Engineer: One threonine on our target, an anti-sigma factor antagonist, meets the framework, CDR2 and CDR3 of the starting nanobody all at once.

The target sequence is: MFGVPPGGETSVTSHPDPRDGEMIRTTFDAVTEELEPGVLLVRLSGEIDIATTDFAAESIRAAVAPPARLVLIDVSAVTFCSSAGLGNLVEARNLAGQHNITLALVGVGRPVDRPLSVTGLGGQFRIYADVEEARRELP

The starting nanobody is: QLQLVESGGGLVQAGGSMRLSCAASGSIFTHIMGWHRQAPGKQRELVAAIILSLTNYDDSVKGRFTISRDNTKNTVYLQMNSLKVEDTAVYYCARDVFTPSGDSYWGQGTQVTVSS

Predicted complex (target, then binder):
Amino acid sequence: MFGVPPGGETSVTSHPDPRDGEMIRTTFDAVTEELEPGVLLVRLSGEIDIATTDFAAESIRAAVAPPARLVLIDVSAVTFCSSAGLGNLVEARNLAGQHNITLALVGVGRPVDRPLSVTGLGGQFRIYADVEEARRELP
Amino acid sequence: QLQLVESGGGLVQAGGSMRLSCAASGSIFTHIMGWHRQAPGKQRELVAAIILSLTNYDDSVKGRFTISRDNTKNTVYLQMNSLKVEDTAVYYCARDVFTPSGDSYWGQGTQVTVSS
């Protein structure tokens, strides 16, 4: 009857604690905010790798869907971006095209900029310095 | 450990065509795959890259070269048309060479020689 372990820290993933009931903290987070009707901001933070890519993909899929008209993906707090992480951004671009949604990246720092620059794929994305610039430049 | 094996290189006359293949011993599906080349006395340079549906090409090869992939065969291709003497180089297949993780992989290279 009493299978609930004593109090512990929470994590963004819901799974049984393997040790003493303490929740394992993730190094990645994705938070979506509606700035105004149809304009969403997805803030990604931490490390995007094979272990976190499913959560990133889920968050992106939820945001890049009708009735959104503009989705901004803020990567300024991303500290590491693997090829799987770049794949998340490519998928976002594909979904936006499928739904006729405008997609832009904001706050591209070195962890995201390096793979984009080296491959030349950065030109395939709308990129702005921050949310303020993006909202000024996009309808 | 992932192995990348290039094939298809050789001697070809200018204006000719050639297709390079890169067989991977493991999955390439979500990875950034690329072809690089190194001509004598020059630095290795990116020729083409592919991730999922997106491709990019060096300006010197746009319209002449096509990168593609077959995920079921774990194979990446470089179709080279309208070859020029300037395309002479060792061509390398690569996976994730621009990620900070250190999980970059290179093939051994295949020589392409374009004769006039």

Analyst: That is target T119, with each chain numbered sequentially rather than by an antibody scheme. Every complex here is modeled, and every binding outcome is a prediction rather than a measurement.

Engineer: In the binder's CDR1, I32 rests against target L86. What does I32->L do?

Analyst: The mutant is a poorer predicted binder, so we keep isoleucine. No reliable pose emerges to show new contacts. The two side chains are the same size, which suggests that the position of the branch matters.

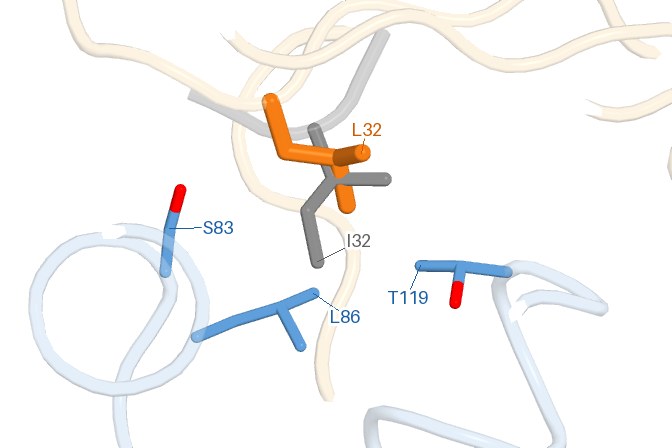
Binder mutation I32->L beside target S83, L86 and T119, with the old side chain gray, the new one orange and target residues blue. These views use one predicted model apiece and draw its polar contacts as dashes; the text goes by what most predictions agree on, which may be fewer bonds.

Engineer: What about I32->V, at that same contact with target L86?

Analyst: That is computed to be favorable, and it becomes the parent sequence. V32 touches target T119, while binder F98 gains target S82 and S83, and binder S101 loses target F80. Valine keeps isoleucine's branch near the backbone but is one carbon smaller, which may suit a tight space.

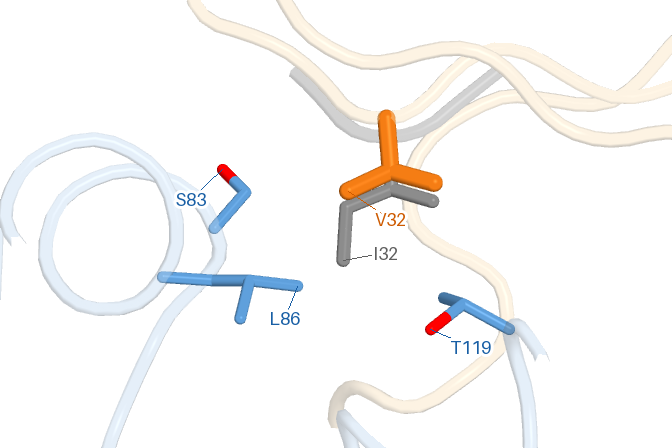
Binder mutation I32->V with target S83, L86 and T119.

Engineer: In CDR2, binder I51 now lies against target L86 and G87. How does I51->L fare?

Analyst: The predicted effect is positive, and the mutation is carried forward. L51 keeps both contacts and adds target V90 and L121, although binder N56 loses its own contact with L121. Branching farther from the backbone probably lets leucine cover more of this hydrophobic patch.

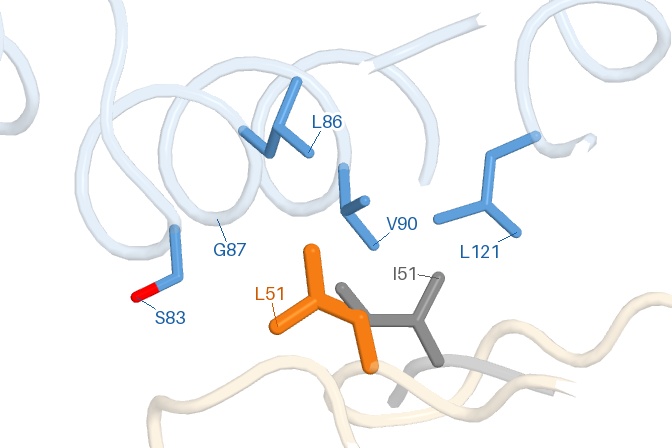
Binder mutation I51->L with target S83, L86, G87, V90 and L121.

Engineer: Binder L54 sits among target V90, R93, L121, Q124 and F125. What happens with L54->Y?

Analyst: It is predicted to bind far more weakly, so L54 stays. The mutant cannot be placed with confidence. Those neighbors seem to form a pocket, which may not accommodate a rigid ring tipped with a hydroxyl.

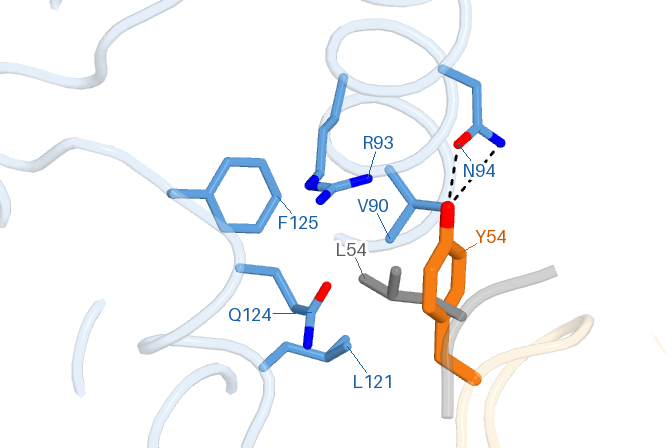
Binder mutation L54->Y with target V90, R93, N94, L121, Q124 and F125.

Engineer: In the parent sequence, V32 touches target S83 and T119. What about V32->Y?

Analyst: The mutant underperforms badly in silico, and we keep valine. There is no dependable complex to inspect, but crowding is plausible, since the smallest residue tried here fares best.

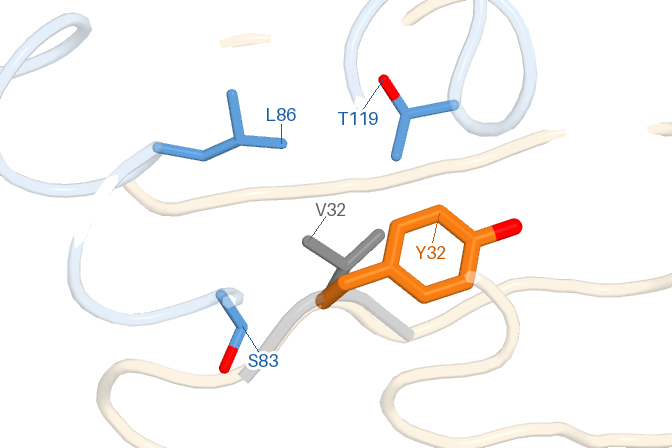
Binder mutation V32->Y with target S83, L86 and T119.

Engineer: Back at binder L54, surrounded by target V90, L121 and their neighbors, what does L54->V give?

Analyst: A much poorer predicted binder, with no trustworthy pose, so the parent sequence stands. Valine is hydrophobic too, but it may be too short to fill the space that leucine reaches.

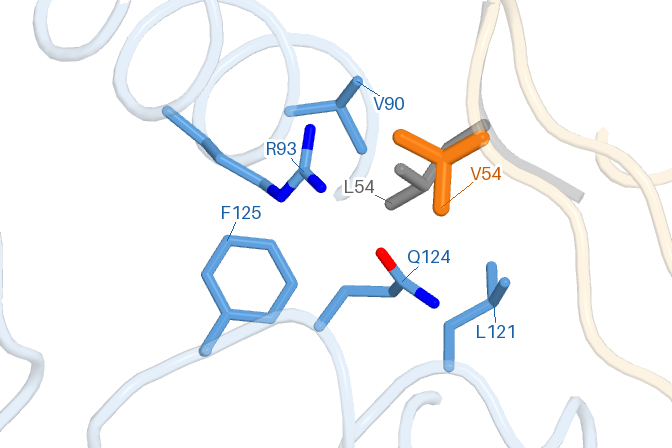
Binder mutation L54->V with target V90, R93, L121, Q124 and F125.

Engineer: Binder S53 forms a hydrogen bond with target N94. How does S53->Q compare?

Analyst: The predicted effect is about neutral, and the mutation is not kept. Q53 leans on N94 in place of the hydrogen bond, and binder N56 loses a hydrogen bond to the backbone of target G120. The new packing may offset those losses, or the bonds may contribute little.

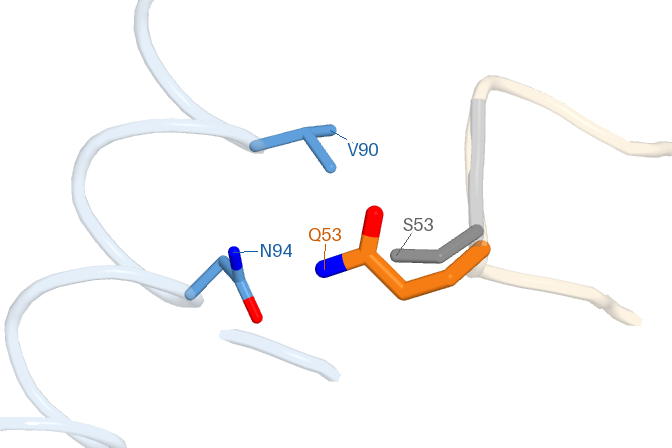
Binder mutation S53->Q with target V90 and N94.

Engineer: And S53->R, replacing the same partner of target N94?

Analyst: That is computed to be strongly unfavorable, so serine remains. The pose is too uncertain to read. Because glutamine is tolerated, losing serine's bond is unlikely to be the whole cause. Arginine's length, or its positive charge near target R93, could be responsible.

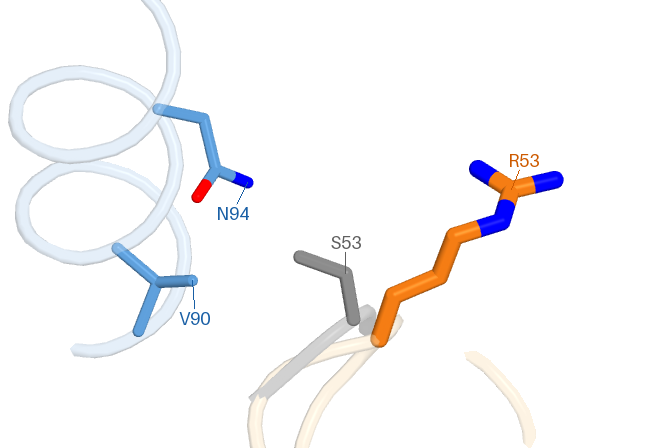
Binder mutation S53->R with target V90 and N94.

Engineer: In CDR3, binder R95 has no consistent contact with the target. What does R95->L do?

Analyst: Predicted binding is essentially unchanged, and we keep arginine. L95 makes no lasting contact either, so this position probably contributes little to the interface. The bond from binder N56 to the target G120 backbone again disappears without evident cost.

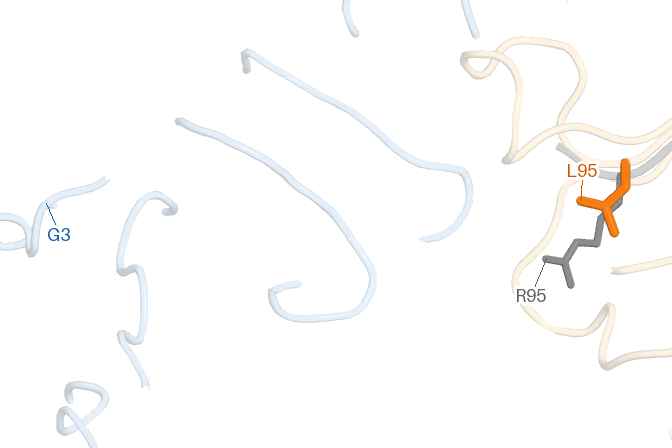
Binder mutation R95->L with target G3.

Engineer: Binder F98 touches target S82, S83, L86, P115, V118 and T119. What is the result of F98->S?

Analyst: The predicted effect is strongly negative, and F98 stays. No convincing arrangement emerges for the mutant. The phenyl ring spans two stretches of the target, and a small polar serine probably leaves that surface uncovered.

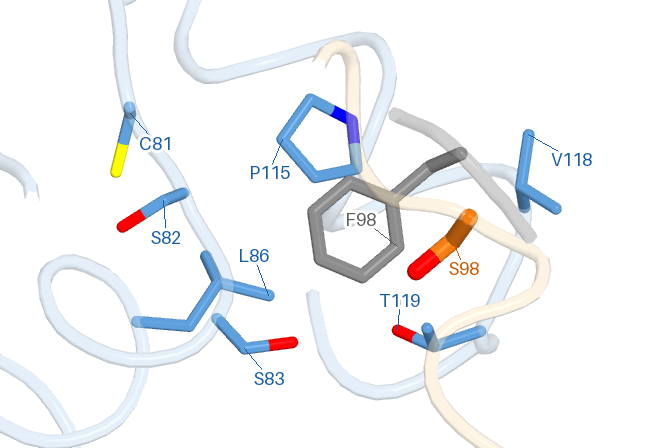
Binder mutation F98->S with target C81, S82, S83, L86, P115, V118 and T119.

Engineer: Binder D96 makes a hydrogen bond to target S83. How about D96->G?

Analyst: That mutant is predicted to bind much more weakly and is set aside. Its placement is unresolved. Glycine removes the carboxylate that can accept the bond, and it may also loosen CDR3.

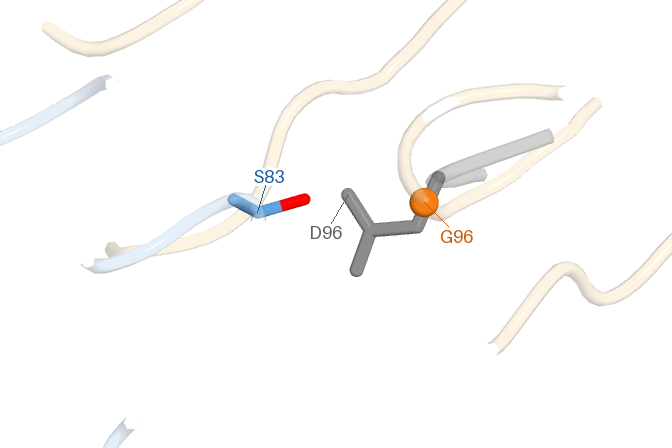
Binder mutation D96->G with target S83.

Engineer: What does L54->W do, where the binder's leucine meets target V90, R93, L121, Q124 and F125?

Analyst: It underperforms by a wide margin in silico, with no reliable pose, so we retain leucine. Both larger aromatics and the smaller valine fare poorly, which suggests a pocket selective for size and shape.

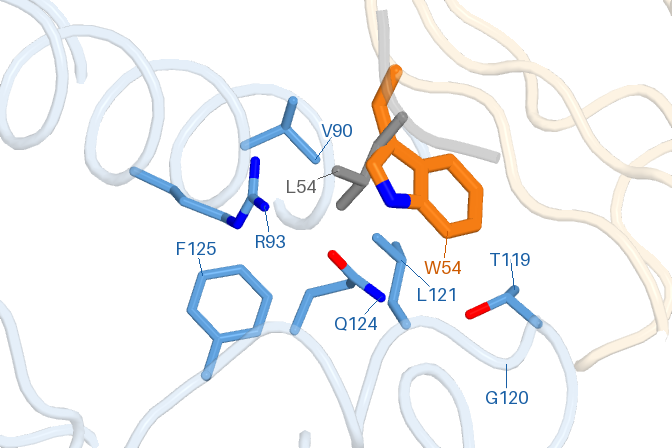
Binder mutation L54->W with target V90, R93, T119, G120, L121, Q124 and F125.

Engineer: Binder V97 only grazes target V118. What happens with V97->F?

Analyst: The mutant is a far better predicted binder and becomes the parent sequence. F97 lies against target V118 and T119. Binder V32 gains a backbone hydrogen bond to target S83, while binder N56 loses its bond to the target G120 backbone. The ring likely covers surface that valine can hardly reach.

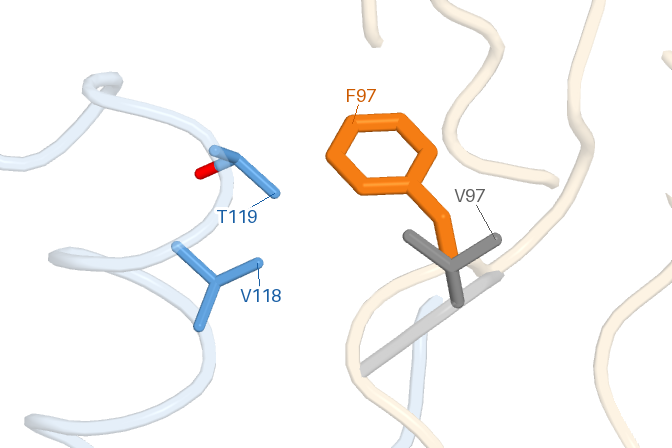
Binder mutation V97->F with target V118 and T119.

Engineer: Binder D96 still bonds to target S83. How does D96->E fare?

Analyst: It is computed to be highly unfavorable, so aspartate stays. No credible complex is available. Glutamate keeps the charge but adds a carbon, so together with the glycine result, this suggests that the carboxylate needs precise placement.

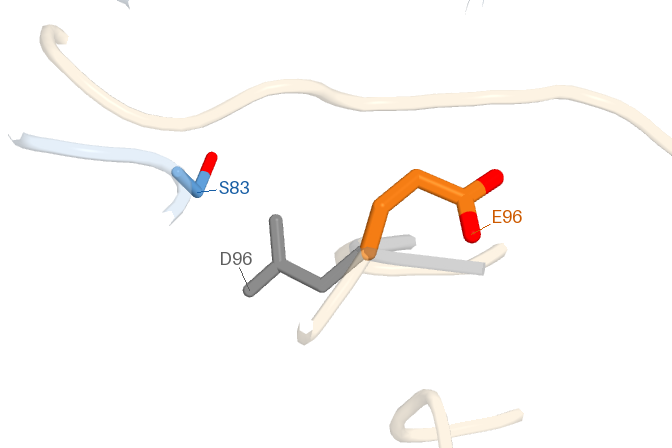
Binder mutation D96->E with target S83.

Engineer: And F97->Y, where the binder's ring meets target V118 and T119?

Analyst: It is predicted to bind far more weakly, and we keep phenylalanine. Y97 touches the same two residues, while binder A49 loses contact with target T119. Those contacts hardly explain so large a drop, though burying an unpaired hydroxyl is one possible cost.

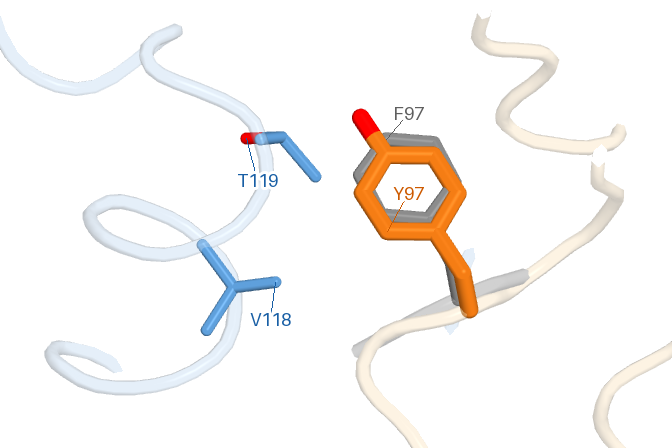
Binder mutation F97->Y with target V118 and T119, with the old binder superimposed on the new pose.

Engineer: Which sequence comes out best overall?

Analyst: The one carrying I32->V/I51->L/V97->F, which is predicted to bind far more tightly than the start and has a confidently modeled interface.

Its sequence is: QLQLVESGGGLVQAGGSMRLSCAASGSIFTHVMGWHRQAPGKQRELVAAILLSLTNYDDSVKGRFTISRDNTKNTVYLQMNSLKVEDTAVYYCARDFFTPSGDSYWGQGTQVTVSS

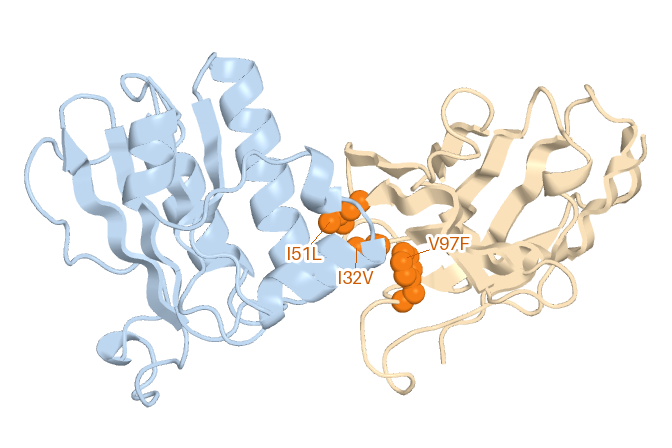
The whole final complex, with the target pale blue, the binder pale orange and side chains that differ from the start as orange spheres.

Engineer: So what does this target want from a binder?

Analyst: The predictions favor closely fitted hydrophobic side chains against its helices. In CDR2, that means leucine at 51 over target L86, G87, V90 and L121, and leucine at 54 reaching toward target F125. In CDR3, it means phenylalanine at 97 and 98, covering target V118 and T119. Near target S83, they favor a compact valine at binder position 32 and a hydrogen-bonding aspartate at 96. Binder L46, A49, L52, T55 and N56 also make modeled contacts, but no mutant tests them.

Binder position 53 tolerates glutamine and 95 tolerates leucine, without predicted gain. The predictions argue against leucine or tyrosine at 32, arginine at 53, valine or large aromatics at 54, glycine or glutamate at 96, a ring hydroxyl at 97, and trading the ring at 98 for serine.